Q: This site on a Zn-dependent hydrolase from Actinomycetes is mostly loops, with aromatic and aliphatic side chains set among charged ones. How does a binder cover the greasy parts without stranding polar groups away from water?

The target sequence is: MKIIRYAHATVELEKEKTRLLFDPGEWGERPDLTEFDAVLITHDHFDHVDIDAVVAAQEAKPNLAVYGSPGLAAKIPGLVEVSEGDTFTVGPFSIRVVGSAQAQASIYDDVIPNVGYVVDETVLHPGDAYQPVANIPVLLLPMEGPWTKRAEQEEYLAEFKPQRLIGIHDILLNDFGRGFAKKNLEGFAARIGAQAIWLDFGEAYEL

The starting binder, an 80-residue miniprotein, is: MNVEDLTEEQYDSFEDAYSRLASAILNRYSDEKLDALYEDIASEYDAEERESLKEFFEGFYVNDVPEFQEPLNRLMEKLS

Backbone model:
């Protein structure tokens, strides 16, 4: 399985010529969505989904499969809504859906639906949440966001002990801030005996 | 401010302030709600801390995402 990082939370998984794209957001560069067999969306925030781009891709490629958290079908016709406990396949990929809500930055904000995707029991794309999946071979770890308090991240990682960490969710950081986030990722991994993996735009990691 | 000068506690506090602004933008806060948020964030810091927070924002988060940069500039003006 190949993992390819794009901007922010946009990640590709490729296996046996089947290509999945996660969270094609509005911010930063991303690949042409029509080049993929499926698009998978964790939640309805514009840094994780460019709705107009997804709809345009469905029109250009009518067989593009699109999955997303509850509520997205109202905005993206033909999207298959998925929920915690659901399982499905895309080509050789087996996908298990985890979680139901975005991690809260404020108790006064509305909680929106957020799902994470466990792909082949190997890669977890959590969206904007801490997902209760123990010993995952690869966790895509958000490095910046309103729910990303250091003590909570450390407690989560100590409890669930992913084997490898790939940093994501960094587009609002400048180059210096991104370098600091990379150092934080290394520290998180070292504390739990995991491997830290930092991918720049378009870089790939082979499993 | 050098990243080496930040304590872990200062980094977490300042990063939390930035993240509250980012969340507000992602939730499409009105200008009125954003103005209230700027006041709320600024009230958590004294004058010396406000100067350090502005240096933190300029050191880590100044970027070319316009939808974020304009509110960030407004917050930094409030911290002045």
């Amino acid at each position: 399985m190949k993992i390819i990082r794009y901007a922010h939370a946009t990640v590709e998984l490729e296996k046996e010529k089947t290509r999945l794209l996660f969270d094609p957001g509005e911010w930063g560069e991303r690949p042409d969505l029509t080049e993929f067999d499926a698009v998978l969306i964790t939640h309805d925030h514009f840094d994780h989904v460019d709705i107009d781009a997804v709809v345009a891709a469905q029109e250009a490629k009518p067989n593009l499969a699109v999955y997303g958290s509850p509520g997205l079908a109202a905005k993206i016709p033909g999207l298959v809504e998925v929920s915690e406990g659901d399982t499905f396949t895309v080509g050789p990929f087996s996908i298990r859906v985890v979680g139901s809500a975005q991690a809260q930055a404020s108790i006064y904000d509305d909680v929106i639906p957020n799902v994470g995707y466990v792909v082949d029991e190997t890669v977890l794309h959590p969206g904007d949440a801490y997902q209760p999946v123990a010993n995952i071979p690869v966790l895509l770890l958000p490095m910046e966001g309103p729910w990303t308090k250091r003590a909570e991240q450390e407690e989560y990682l100590a409890e669930f002990k992913p084997q490898r960490l790939i940093g994501i969710h960094d587009i609002l950081l400048n180059d210096f801030g991104r370098g600091f986030a990379k150092k934080n990722l290394e520290g998180f991994a070292a504390r739990i005996g995991a491997q830290a993996i930092w991918l720049d735009f378009g870089e790939a990691y082979e499993l | 401010m050098n990243v080496e000068d930040l304590t872990e506690e200062q980094y977490d506090s300042f990063e939390d302030a930035y993240s509250r602004l980012a969340s507000a933008i992602l939730n499409r806060y009105s200008d009125e709600k954003l103005d209230a948020l700027y006041e709320d964030i600024a009230s958590e810091y004294d004058a010396e801390e406000r100067e350090s927070l502005k240096e933190f924002f300029e050191g880590f988060y100044v970027n070319d995402v316009p939808e974020f940069q304009e509110p960030l500039n407004r917050l930094m003006e409030k911290l002045s």

A: Each design tests that against the reference, meaning the best design so far. All structures and binding effects here are computational predictions, with no experimental measurement behind them.

Q: P71A, in the binder's fourth helix: good idea or bad idea for binding?

A: Neither, really. Predicted binding holds steady. Neither proline nor alanine makes lasting contact with the target here, and binder Leu26 loses its contact with target Phe46 at no apparent cost. The start remains the reference.

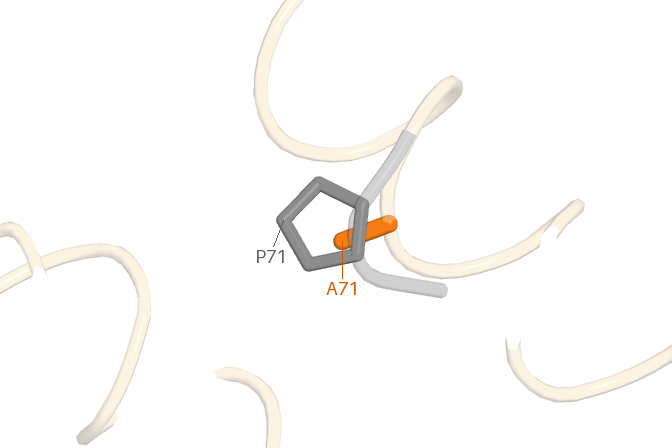
P71A, with the old side chain gray and the new one orange; target residues, blue in other close-ups, are too distant to appear. The close-ups each come from a single predicted structure, whose polar contacts are dashed; the text follows the consensus of the predictions, so the two can differ.

Q: Would A22M, in helix 1, be expected to raise or lower binding?

A: Neither; it likely leaves binding unchanged, and the reference stays. Alanine only grazes target Leu172, while methionine lies against target Gly145, Pro146 and Leu172. Binder Tyr18 loses its own contact with that leucine, which may cancel the gain.

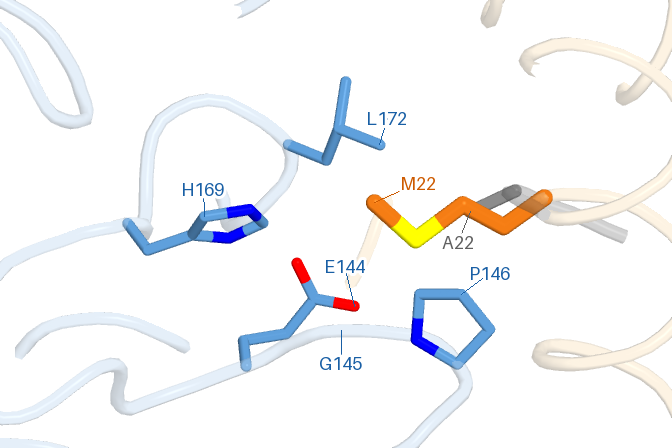
A22M beside target Glu144, Gly145, Pro146, His169 and Leu172.

Q: Suppose someone swaps in E15V, also in helix 1. Is that an upgrade?

A: No, more of a wash in the predictions, so it is not kept. Binder Glu15 sits near the like charge of target Glu144. Valine removes that pairing but finds no stable contact, suggesting that the repulsion costs little.

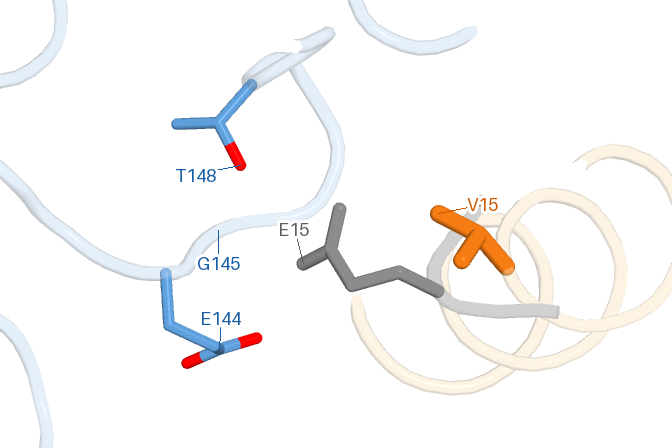
E15V near target Glu144, Gly145 and Thr148.

Q: Rate S19G, in the same helix: helps, hurts, or neutral?

A: It helps predicted binding and becomes the reference. Serine hydrogen-bonds to the backbone of target Gly145 and rests on target Pro146; glycine merely brushes the proline. Elsewhere, binder Glu67 gains a hydrogen bond to target Trp27. Removing the side chain may let the helix settle better against this loop, though the local contacts alone do not explain the gain.

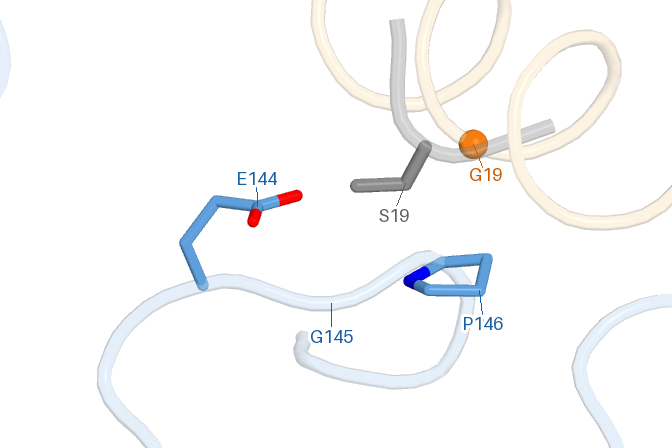
S19G facing target Glu144, Gly145 and Pro146.

Q: If Y18L and L26F in helix 1 are adopted with V62I, in the loop after helix 3, are they worth keeping?

A: No, predicted binding declines. Binder Tyr18 lies against target Glu144 and Leu172, whereas leucine only skims the glutamate. At binder position 26, phenylalanine keeps target Trp27 and Asp47 but trades Phe46 for Pro146. Binder Ile62 preserves valine's backbone hydrogen bond to target Asn174. Target Leu172 also exchanges binder Val65 for Tyr61 as a partner. No single substitution can be blamed.

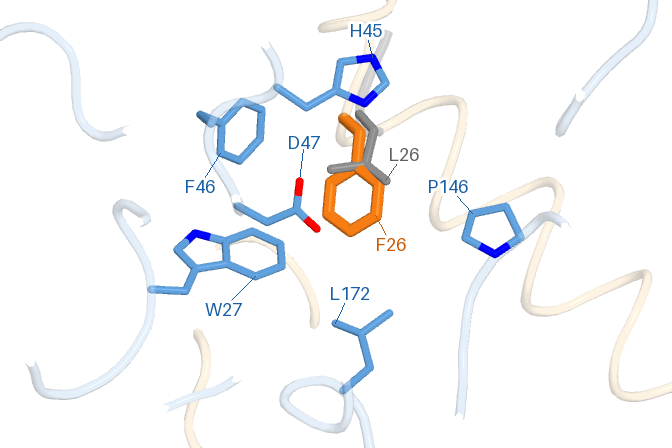
L26F among target Trp27, His45, Phe46, Asp47, Pro146 and Leu172.

Q: V62T, in that binder loop: good idea or bad?

A: Neither. Modelled binding stays about level, and valine remains. Threonine hardly reaches target Asn174, and the backbone hydrogen bonds to that residue from binder positions 62 and 60 disappear. The contacts do not show why this costs so little.

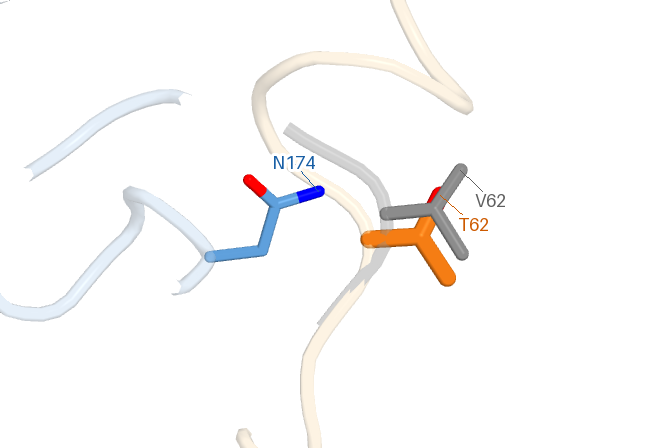
V62T next to target Asn174.

Q: Relative to the reference, should S23A in helix 1 raise or lower binding?

A: Most likely neither, so the reference is unchanged. Alanine keeps serine's contact with target Pro146 but has no hydroxyl to bond with target Asp109. Binder Tyr61 picks up target Leu172, perhaps compensating.

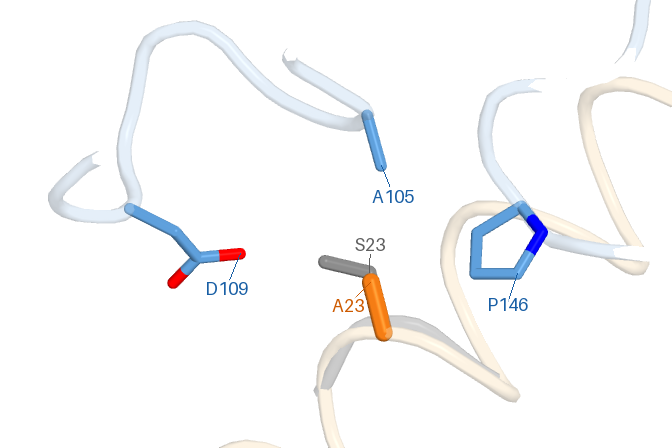
S23A with target Ala105, Asp109 and Pro146.

Q: Suppose Y18M goes into helix 1. Would that be an upgrade?

A: Yes, a predicted upgrade, and the new reference. Tyrosine's packing against target Glu144 and Leu172 gives way to a light touch on the glutamate. Binder Tyr61 takes up target Leu172 as binder Val65 leaves it. Binder Ala22 also loses target Pro146, and binder Glu67 its hydrogen bond to target Trp27. A flexible, unbranched chain may fit more easily here, but the contacts leave the cause unclear: leucine shows a similar pattern in the earlier, poorer combination.

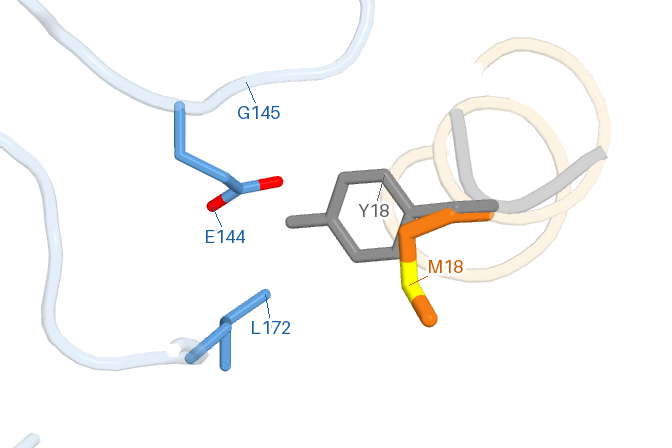
Y18M alongside target Glu144, Gly145 and Leu172.

Q: Rate this set: Y29I in the loop after helix 1, E58R in helix 3 and E67A in helix 4. Helps, hurts, or neutral?

A: It hurts predicted binding badly and is discarded. Binder Tyr29 hydrogen-bonds to target Asp109; isoleucine cannot, and leans on target Tyr108 instead. Binder position 58 only grazes target Asn174 either way, while binder Ala67 gives up most of glutamate's contact with target Trp27. Binder Val3 loses target Phe180, and new contacts around target Ser106 and Tyr108 do not rescue the design. The losses at binder positions 29 and 67 are plausible causes, but neither is isolated.

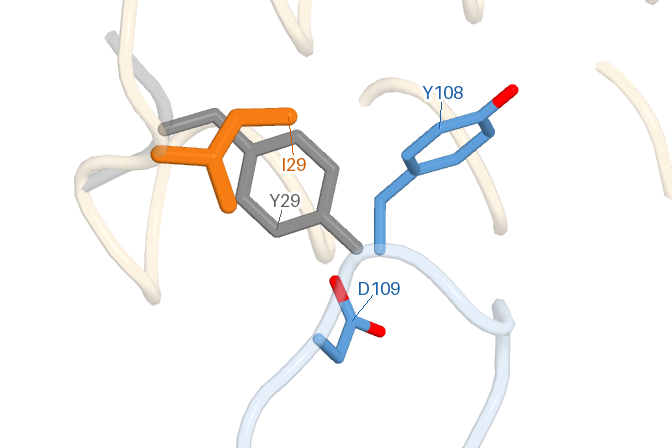
Y29I near target Tyr108 and Asp109, with the old binder overlaid on the new pose.

Q: Would L26F in helix 1, R28K in the following loop and F68K in helix 4 be worth keeping together?

A: No, computed binding falls sharply. Binder Phe26 gives up leucine's contacts with target Trp27 and His45 while reaching His8, Pro146, His169, Ile171 and Leu172. Binder Lys28 rests on target Phe46 as arginine does. Binder Lys68 retains phenylalanine's contact with target Leu172, adds Trp27 and bonds to the Ile171 backbone, while binder Asn63 loses its bond to the target Leu172 backbone. Partly burying a charge or crowding in a ring could outweigh the added contacts, but the effects cannot be separated.

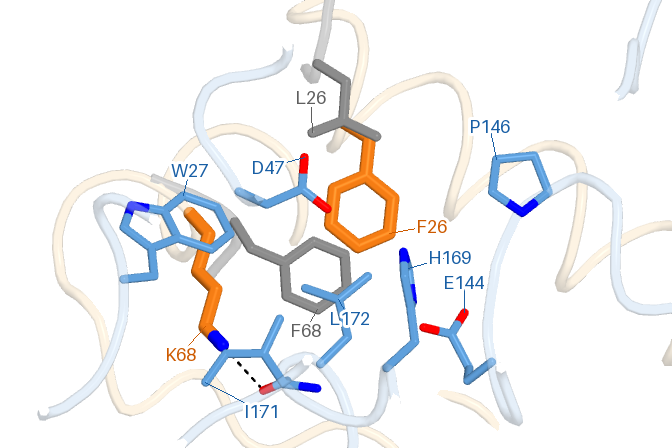
L26F and F68K amid target residues including Trp27, Asp47, Pro146, Ile171 and Leu172.

Q: I25K, in helix 1: good idea or bad idea?

A: Bad idea; predicted binding drops steeply, so isoleucine stays. It sits against target Trp27, whereas lysine finds no lasting partner. Binder Glu67 loses that tryptophan too, although binder Tyr11 gains target Arg150. The broad indole ring probably favors a nonpolar neighbor here over a charge that prefers water.

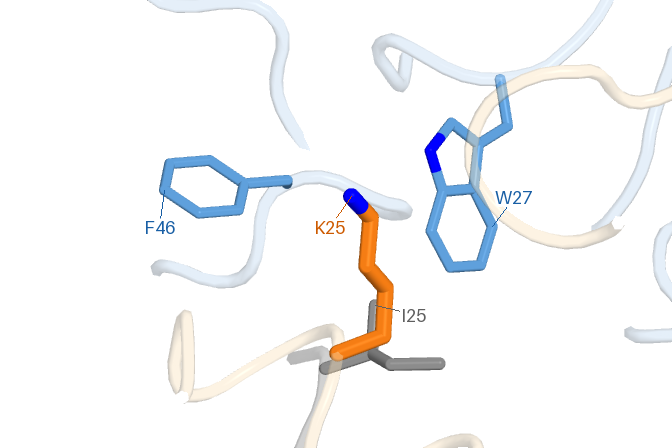
I25K beside target Trp27 and Phe46.

Q: Is E67L, in helix 4, expected to raise or lower binding?

A: Lower it, most likely by a lot, and it is dropped. Glutamate lies against target Trp27, while leucine goes to target Phe46. Alanine here also loosens the tryptophan contact in a much poorer design, so that contact may matter more than added hydrophobicity.

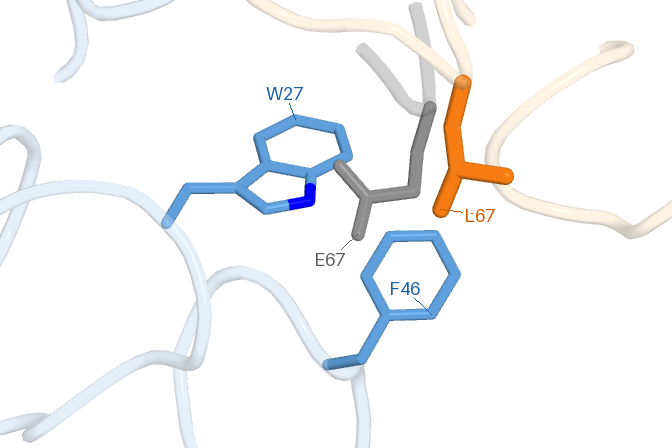
E67L with target Trp27 and Phe46.

Q: Suppose someone puts G59T into helix 3. An upgrade?

A: Yes, a computed upgrade, which becomes the reference. Threonine keeps glycine's backbone hydrogen bond to target Asn174 and adds packing against target Phe176. The likely benefit is covering aromatic surface while preserving the polar contact.

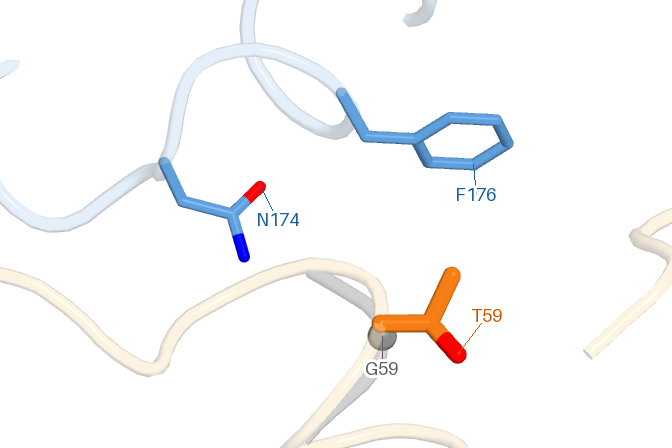
G59T by target Asn174 and Phe176.

Q: Rate its neighbor, F60S: helps, hurts, or neutral?

A: It hurts severely in the predictions and is not carried forward. Binder Phe60 bonds backbone to backbone with target Asn174 and nestles against Phe176, Gly177 and Phe180. Serine loses all this and just brushes target Leu172. The binder shifts, gaining some contacts along helix 1, but its Val3, Ser23 and Ile25 lose their links to target Phe180, Asp109 and Trp27, respectively. The ring appears to anchor the whole pose.

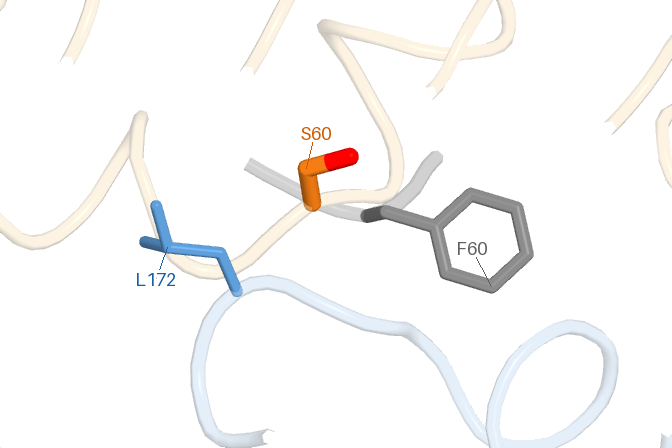
F60S near target Leu172, with the old binder overlaid on the new pose.

Q: If V62T, D64E and V65L are adopted in the loop after helix 3, are they worth keeping?

A: Yes, predicted binding improves, making this the reference. Binder Thr62 replaces valine's backbone bond to target Asn174 with a backbone-to-backbone bond to target Leu172, and packs there too. Binder position 64 has no steady contact before or after. Binder Leu65 keeps valine's contact with target Trp27 but not Ile171. Binder Asn27 leaves target Asp109 and hydrogen-bonds to His45. V62T alone is neutral on an earlier reference, so the gain may depend on its companions or on intervening changes.

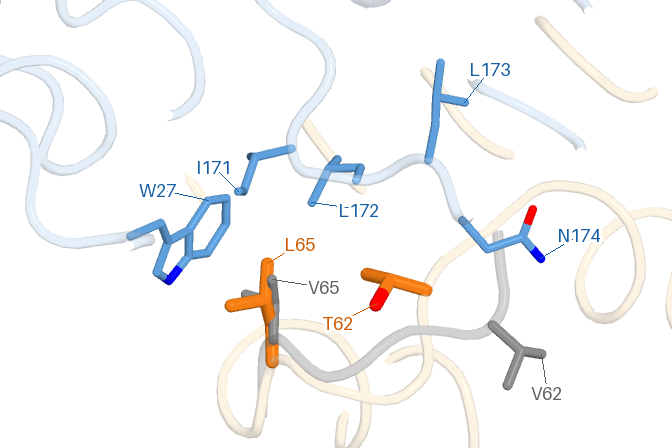
V62T and V65L with target Trp27, Ile171, Leu172, Leu173 and Asn174.

Q: Which design is best overall?

A: That last one, carrying Y18M, S19G, G59T, V62T, D64E and V65L. It is predicted to bind far better than the start, with a confidently modelled interface.

Its sequence is: MNVEDLTEEQYDSFEDAMGRLASAILNRYSDEKLDALYEDIASEYDAEERESLKEFFETFYTNELPEFQEPLNRLMEKLS

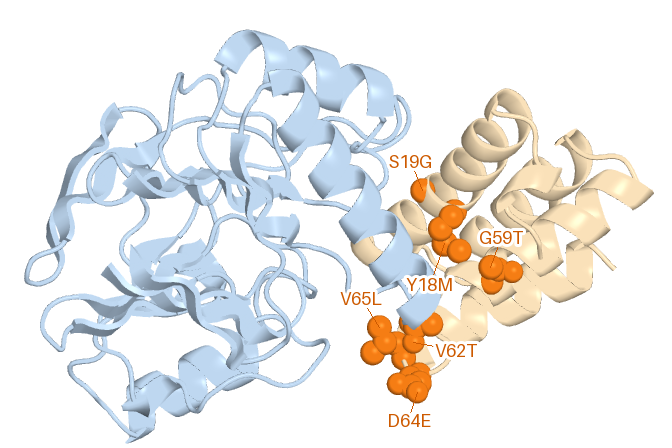
The final complex, with the target pale blue, the binder pale orange and side chains that differ from the start as orange spheres.

Q: So what does this target want from a binder?

A: The predictions favor nonpolar cover for its aromatic patches. Target Phe176 and Phe180 take an aromatic anchor at binder position 60, supported by binder Val3, Tyr11 and Thr59. Target Trp27 takes aliphatic side chains at binder positions 25, 26 and 65, and target Leu172 meets binder Tyr61, Thr62 and Phe68.

On the polar side, the favored design bonds the backbone of binder residues 58 to 62 to target Asn174 and Leu172. Binder Ser23 and Tyr29 offer hydroxyls to target Asp109, binder Asn27 bonds to target His45, and binder Asp16 pairs with target Lys149. Near target Glu144 to Pro146, less packing fares better, with methionine at binder position 18 and glycine at 19.

The predictions argue against serine at binder position 60, lysine at 25 and leucine at 67. They also caution against phenylalanine at 26, isoleucine at 29 and lysine at 68, though those appear only in combinations.